# Mutating a nanobody against an MBL fold metallo-hydrolase

A phenylalanine on a β-strand, next to a leucine and a neighboring helix, gave this site its greasy center. The target was an MBL fold metallo-hydrolase from Bacillales, possibly a single domain of it, and the binder was a 117-residue nanobody. All structures and binding outcomes here were predicted from models, not measured.

Target sequence: MPQLEFVQISRHIYKLTYKTVVGIPVKINTWYVLDGESVHIIDTGMKDYAHTQLNIAKSLGIPKSILLTHGHLDHINGAKYLRDNLNIPIYAHEVEAPFI

Starting nanobody: QVQLVESGGGLVQAGDSLRLSCAASGRISSSDIFGWFRQAPGKERERVASIYDFIGITDYADSVKGRFTISRDNAKRTLYLQMNTLKPEDTAVYYCAAFTGDGRTYWGQGTQVTVSS

Predicted starting complex, target first:
């Protein structure tokens, strides 16, 4: 089962990290950036845990966008879950686009 | 499905304290997120406080940090907001909310808090 850490790292930025502690170690960092009432999601976890990101984003404010800084298939499926349930756009960083 | 009912609002003077309660019924999970929101006339609803049971943390809007405390009694299925050192700008309808594991959001009906100077 993954271990979750959720911490405010500055006045307008929260970090959500999850990692597996059994089997092959996997650590995924994601962020929420607050701009007034708006919430911008930076990177996503795997689809299996995307509902936690969804609920955290909604609890912080009004989700407006998703920015992907890297493009592994596992993260793309999590981002699609969030896009579909929040009805917000996904943006990808140009350097990472070939990996999406 | 979750149903939420707020209570404890009222008219108070600046500097007073109030404690809001939110009674929850229906299926509740430790992975659910609960929060308090407020809406003043002519303004958009804003977050006040959140509680994340699955990782044991609480969080607050800057405007209420140090004055408000969110808590929960899971055995009683009640969410609380202790509001100390109330200011006129805290005047609003206060809503509790549940963000459940299926991605749904449930809202209470709201309770009015009015702070006179």
């Amino acid at each position: 089962m993954p271990q979750l850490e959720f911490v405010q790292i500055s006045r307008h930025i929260y970090k959500l990290t999850y990692k597996t502690v059994v089997g092959i170690p996997v650590k995924i960092n994601t962020w929420y950036v607050l701009d007034g009432e708006s919430v911008h999601i930076i990177d996503t976890g795997m689809k299996d845990y995307a509902h936690t990101q969804l609920n955290i984003a909604k609890s912080l404010g009004i989700p407006k966008s998703i920015l992907l800084t890297h493009g592994h298939l596992d993260h793309i499926n999590g981002a699609k879950y969030l896009r579909d349930n929040l009805n917000i756009p996904i943006y990808a960083h140009e350097v990472e686009a070939p990996f999406i | 499905q979750v149903q939420l009912v707020e209570s404890g609002g009222g008219l108070v003077q600046a500097g007073d304290s109030l404690r809001l309660s939110c009674a929850a019924s229906g299926r509740i999970s430790s992975s659910d997120i609960f929060g308090w929101f407020r809406q003043a006339p002519g303004k958009e609803r804003e977050r006040v406080a959140s509680i994340y049971d699955f990782i044991g943390i609480t969080d607050y809007a800057d405007s209420v940090k140090g004055r408000f405390t969110i808590s929960r009694d899971n055995a009683k299925r009640t969410l609380y907001l202790q509001m100390n050192t109330l200011k006129p700008e805290d005047t609003a309808v206060y809503y509790c909310a549940a963000f459940t594991g299926d991605g749904r959001t449930y809202w209470g009906q709201g309770t009015q808090v009015t702070v006179s100077s």

Numbering is sequential along each chain, not by an antibody scheme. In the starting model, the binder's CDR2 covered target Leu4 and Phe6, while CDR3 lay along the helix bearing Asn55, Lys58 and Ser59. Each mutant changed one binder residue and was compared with the baseline, the best design so far.

## p.Ser31Asp

The CDR1 mutation p.Ser31Asp was predicted to bind worse. Ser31 had no stable partner on the target, and the mutant could not be placed with confidence, so contacts offered no explanation.

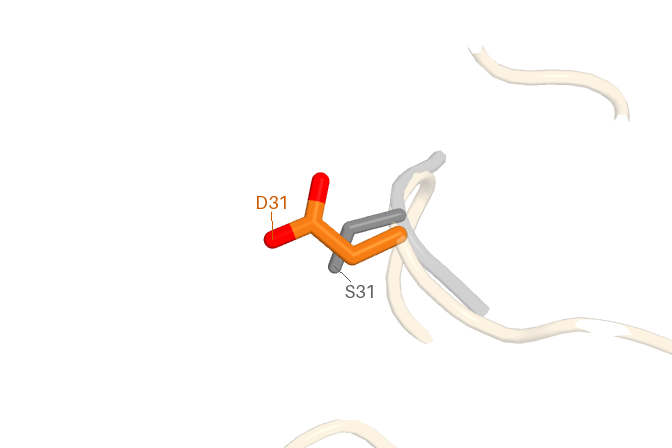
The p.Ser31Asp site, with no target residue near enough to draw; close-ups show old side chains in gray, new ones in orange and target residues in blue. Dashes in these pictures mark polar contacts in a single prediction; the text follows the consensus of the predictions, so the two can differ.

## p.Thr105Asn

In CDR3, p.Thr105Asn underperformed in silico. The threonine had hydrogen-bonded to target Lys58, whereas the mutant yielded no reliable pose. Asparagine can also accept hydrogen bonds, but that ability alone was apparently insufficient.

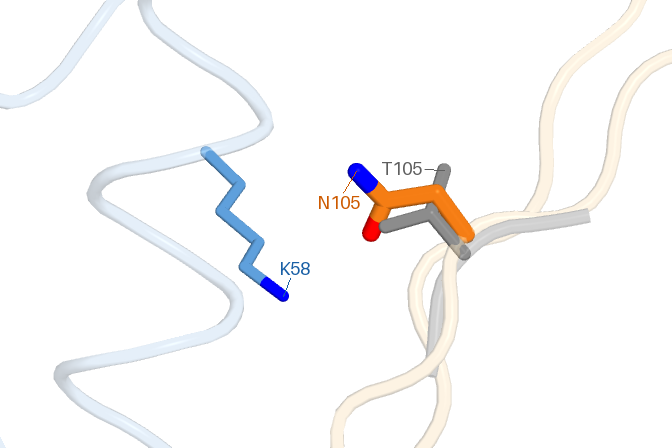
Mutation p.Thr105Asn beside target Lys58.

## p.Phe54Thr

The CDR2 mutation p.Phe54Thr was computed to be unfavorable. Phe54 had rested against target Leu4 and Thr52, and without it the binding mode was uncertain. A small, polar threonine probably could not replace the ring's broad nonpolar face.

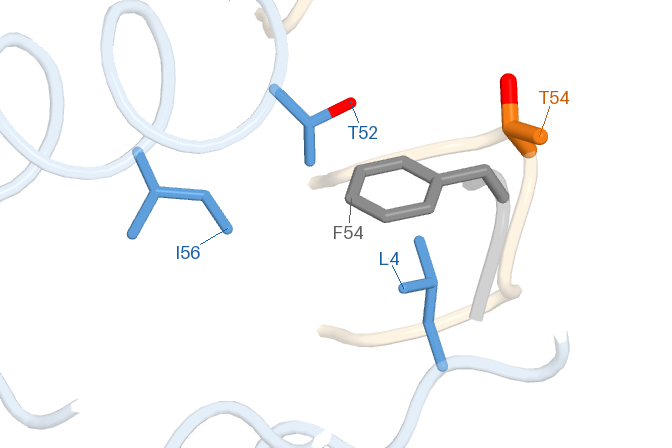
Mutation p.Phe54Thr with target Leu4, Thr52 and Ile56.

## p.Thr105Lys

With p.Thr105Lys, the nanobody was predicted to bind far worse. No dependable complex emerged. The likely cause was repulsion, since a hydrogen-bond partner of target Lys58 had become a second positive charge.

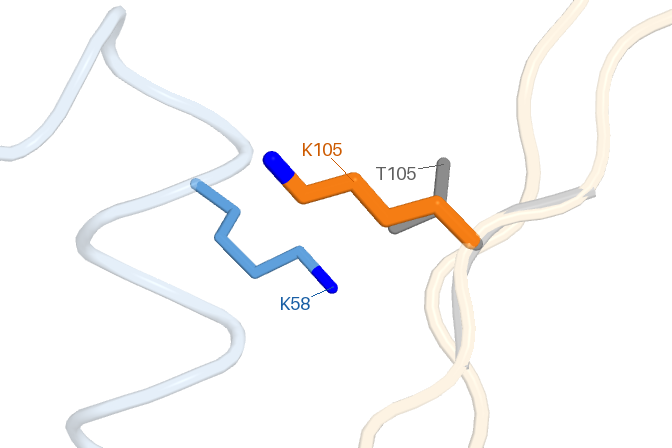
Mutant p.Thr105Lys, laid onto the earlier pose, with target Lys58.

## p.Ile33Leu

Mutant p.Ile33Leu, in CDR1, underperformed in silico. Ile33 had packed against target Asn55 and Ile56, but its isomer gave no trustworthy pose. Leucine branches one carbon farther from the backbone, so shape may have mattered as well as hydrophobicity.

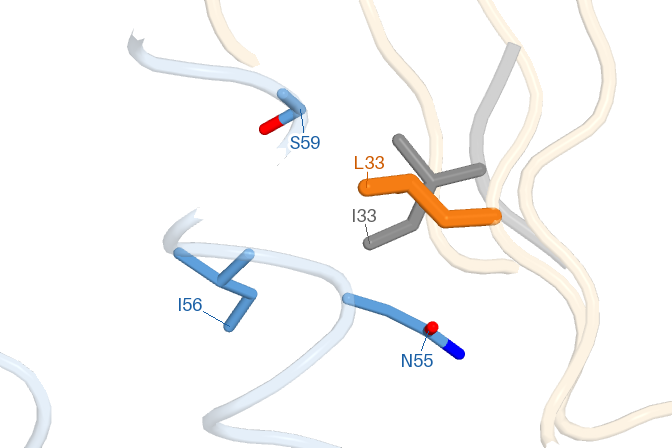
Mutation p.Ile33Leu with target Asn55, Ile56 and Ser59.

## p.Gly101Arg

The CDR3 mutant p.Gly101Arg was predicted to bind better. Glycine had only grazed target His51 and Asn55, while arginine lay against His51 and hydrogen-bonded to it. Its long side chain seemingly reached surface that had gone unused. This mutant became the baseline.

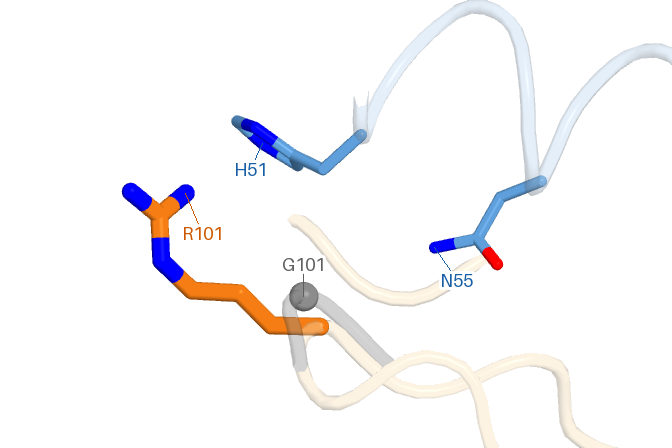
Mutation p.Gly101Arg with target His51 and Asn55.

## p.Thr105Asp

Adding p.Thr105Asp was computed to be favorable. Threonine's hydrogen bond to target Lys58 gave way to a salt bridge and packing against that lysine. Because the similarly sized asparagine had fared worse and lysine far worse, negative charge was the probable source of the gain. The baseline now carried Arg101 and Asp105.

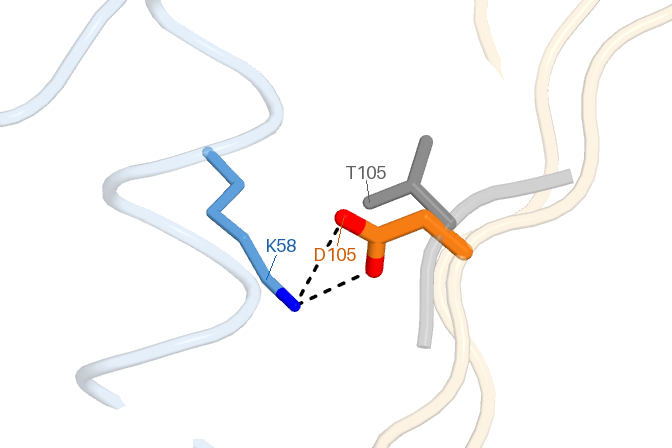
Mutation p.Thr105Asp beside target Lys58.

## p.Thr100Tyr

Mutant p.Thr100Tyr underperformed by a wide margin in silico. Both residues hydrogen-bonded to target Asn55 through their backbone, so the contacts did not account for the loss. The bulky ring may have disturbed CDR3 itself.

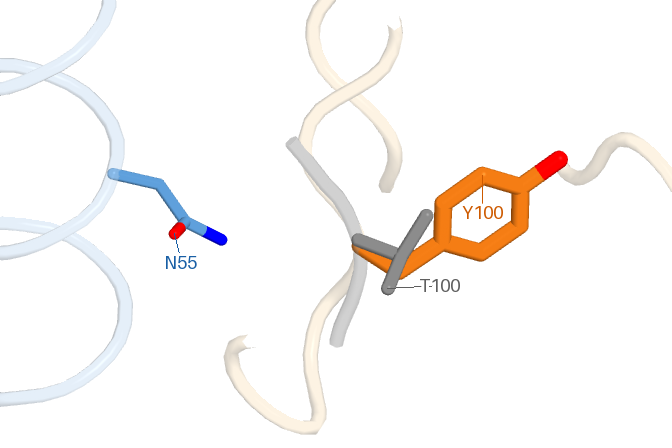
Mutation p.Thr100Tyr beside target Asn55.

## p.Tyr52Asn

In CDR2, p.Tyr52Asn was computed to be strongly unfavorable. Tyr52 had packed against target Phe6, Ile56 and Ser59 and hydrogen-bonded to that serine, bridging strand and helix. The mutant's placement was unresolved; asparagine was presumably too short and polar to span the two.

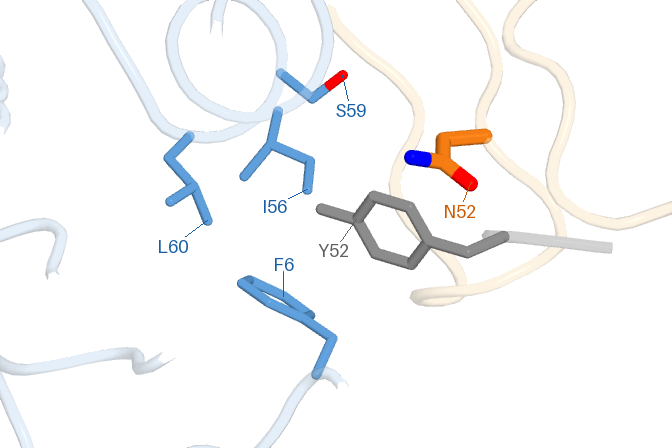
Mutation p.Tyr52Asn with target Phe6, Ile56, Ser59 and Leu60.

## p.Phe99Asn

The CDR3 mutant p.Phe99Asn was predicted to bind much worse. Phe99 had lain across target Asn55, Lys58 and Ser59, and its replacement produced no convincing complex. Even polar residues expose carbon surface, which a ring probably covered better than a small amide could.

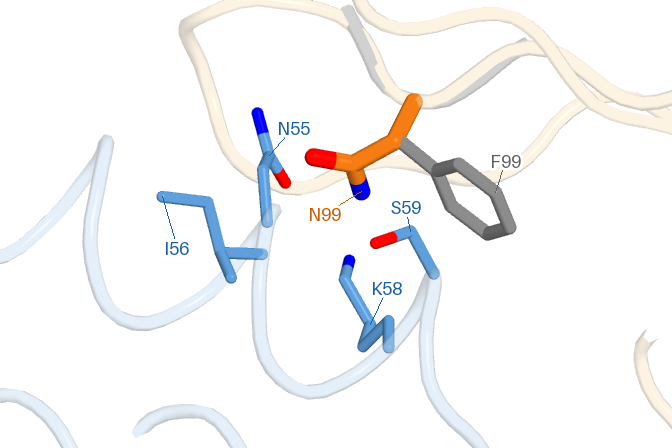
Mutant p.Phe99Asn, laid onto the earlier pose, with target Asn55, Ile56, Lys58 and Ser59.

## p.Ile55Thr

In silico, p.Ile55Thr underperformed badly. Binder Ile55 had nestled against target Leu4 and Phe6, whereas the mutant lacked a credible pose. Threonine keeps the β-branch but is shorter and bears a hydroxyl, likely a poor match for two wholly nonpolar partners.

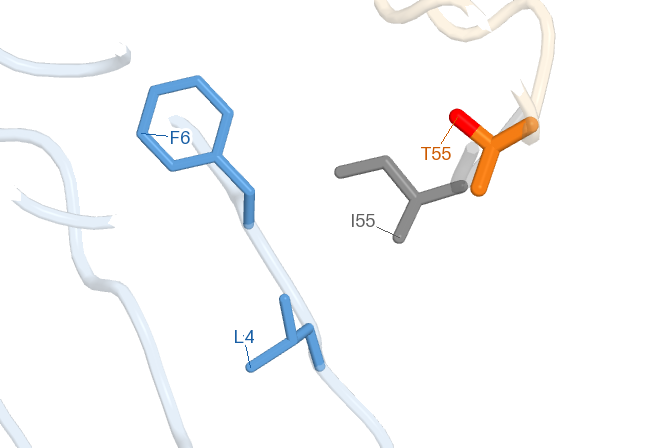
Mutant p.Ile55Thr, laid onto the earlier pose, with target Leu4 and Phe6.

## p.Ser50Ala

The CDR2 mutation p.Ser50Ala was computed to be unfavorable. Ser50, hydrogen-bonded to the backbone of target Ser59 in the starting model, made only marginal contact in this comparison, and alanine made no lasting one.

Elsewhere, binder Asp32 gained a hydrogen bond to target Asn55, and binder Glu44 one to the backbone of target Glu37. However, binder Tyr52 stopped packing on target Ser59, as did binder Asp59 on target Tyr14. Removing the hydroxyl may thus have shifted how CDR2 sat.

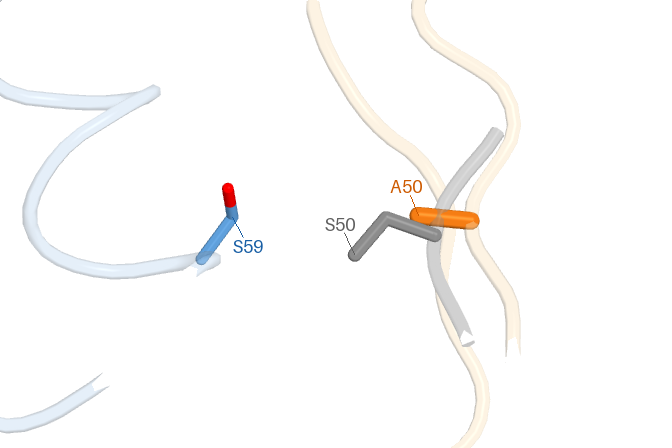
Mutation p.Ser50Ala beside target Ser59.

## p.Phe99Met

Mutant p.Phe99Met was predicted to bind worse. Methionine touched the same target residues as phenylalanine: Asn55, Lys58 and Ser59. The loss was milder than with asparagine, suggesting that nonpolar bulk did part of the job and a flat, rigid ring did it best.

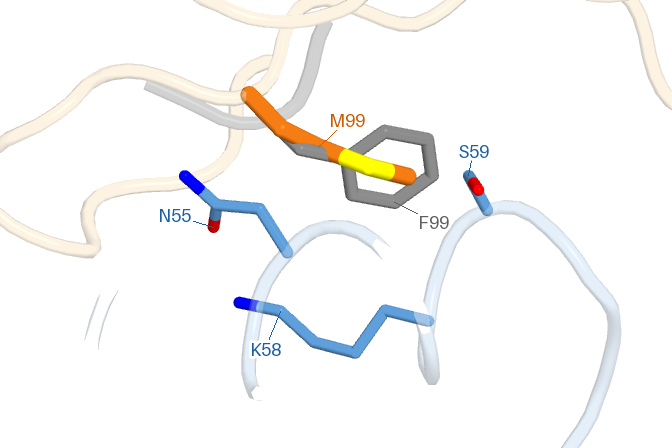
Mutation p.Phe99Met with target Asn55, Lys58 and Ser59.

## p.Tyr52Val

The computed effect of p.Tyr52Val was highly unfavorable. No well-defined pose replaced tyrosine's contacts with target Phe6, Ile56 and Ser59. Valine is hydrophobic, but it lacks both the reach and the hydroxyl, and either could have mattered.

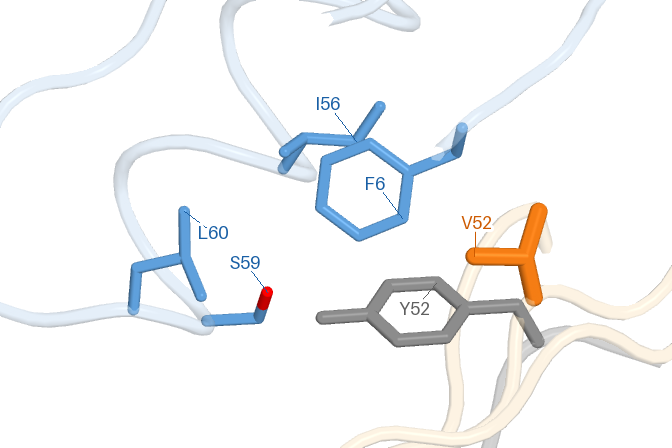
Mutation p.Tyr52Val with target Phe6, Ile56, Ser59 and Leu60.

## p.Asp59Glu

The CDR2 mutant p.Asp59Glu underperformed in silico. Both acids packed against target Tyr14 and hydrogen-bonded to it, leaving the difference unexplained by contacts. The extra methylene perhaps added flexibility without any benefit.

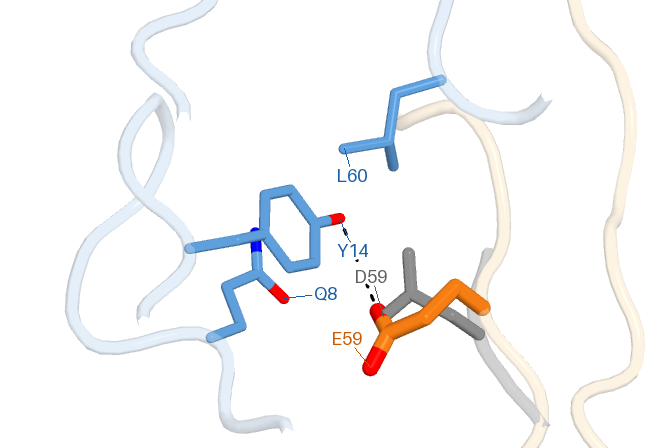
Mutation p.Asp59Glu with target Gln8, Tyr14 and Leu60.

## p.Tyr52Trp

With p.Tyr52Trp, the nanobody was predicted to bind far worse. The mutant could not be docked convincingly. Tryptophan is aromatic, but it was probably too wide for the space by target Phe6 and Ile56, and it lacked the hydroxyl for target Ser59. Smaller and larger replacements alike pointed to a specific fit for tyrosine.

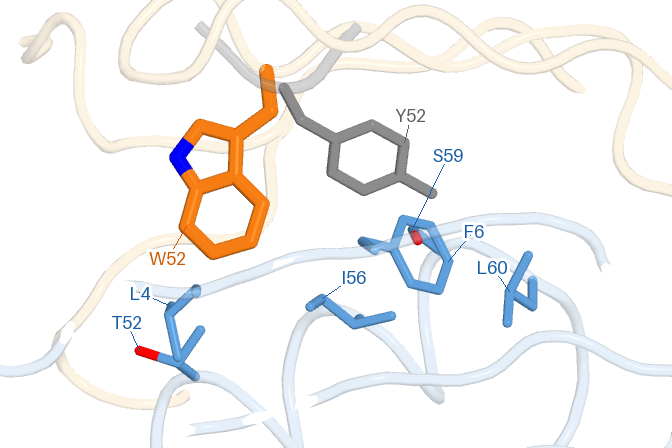
Mutant p.Tyr52Trp, laid onto the earlier pose, with target Leu4, Phe6, Thr52, Ile56, Ser59 and Leu60.

## p.Ser31Asp

On the baseline containing Arg101 and Asp105, p.Ser31Asp outperformed in silico. Serine still had no stable partner, but aspartate hydrogen-bonded to target His51. The same mutation had been computed to be unfavorable in the starting nanobody, so its effect appeared to depend on context. Binder Arg101, which also engaged His51, may have helped position it, although no mutant separated that influence from Asp105's. Asp31 joined the baseline.

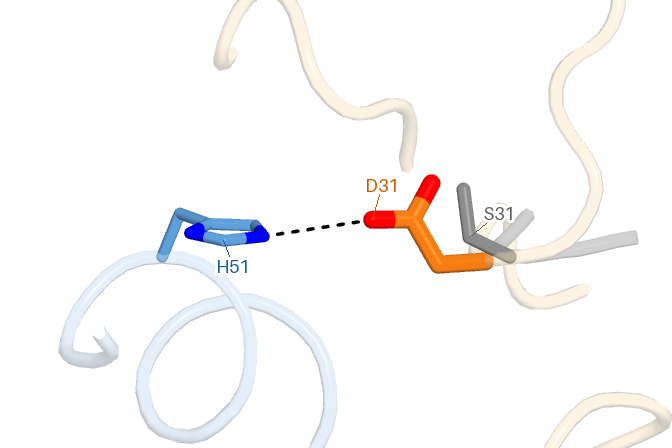
Mutation p.Ser31Asp beside target His51.

## p.Phe54Arg

Mutant p.Phe54Arg was computed to be markedly unfavorable. Phenylalanine's packing on target Leu4 and Thr52 gave way to an uncertain pose. Arginine is large but charged, so together with the threonine result this suggested a need for nonpolar surface rather than size alone.

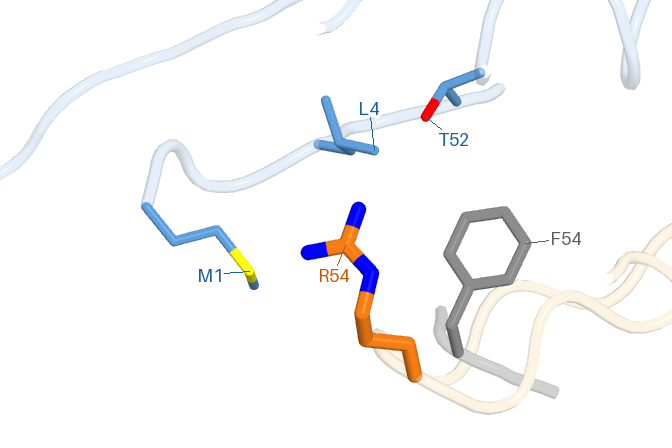
Mutation p.Phe54Arg with target Met1, Leu4 and Thr52.

## The final design

The best design combined p.Ser31Asp, p.Gly101Arg and p.Thr105Asp. It was predicted to bind far better than the starting nanobody, with moderate confidence in the modeled interface.

Final nanobody: QVQLVESGGGLVQAGDSLRLSCAASGRISSDDIFGWFRQAPGKERERVASIYDFIGITDYADSVKGRFTISRDNAKRTLYLQMNTLKPEDTAVYYCAAFTRDGRDYWGQGTQVTVSS

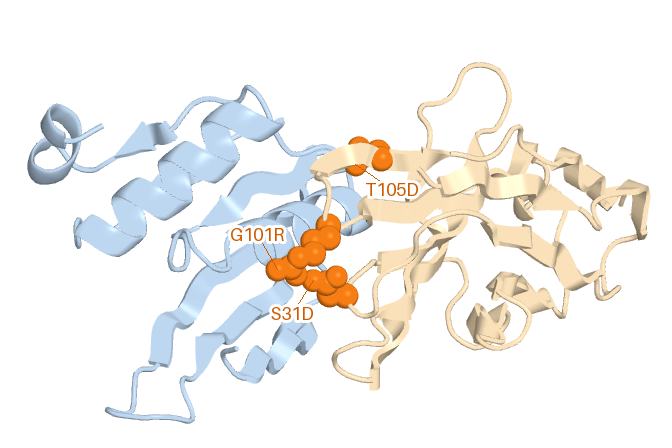
The final complex, with the target in pale blue, the binder in pale orange and side chains that differ from the start as orange spheres.

## What this target wants from a binder

The predictions favored keeping a closely fitted hydrophobic center. On the binder, that meant Tyr52 spanning target Phe6, Ile56 and Ser59, Phe54 and Ile55 covering the patch around target Leu4, and Ile33 and Phe99 lying against the helix. Every replacement tried at these positions was computed to be unfavorable, even conservative ones.

The predicted gains came from polar partners for the helix: an acid at binder position 105 for target Lys58, and Arg101 for target His51. Asp31 also engaged His51, but helped only once the other two were present.

The models further favored retaining binder Ser50, Asp59 and Thr100. They argued against small or charged residues in the hydrophobic center, extra bulk at binder positions 52 and 100, and a positive charge facing target Lys58.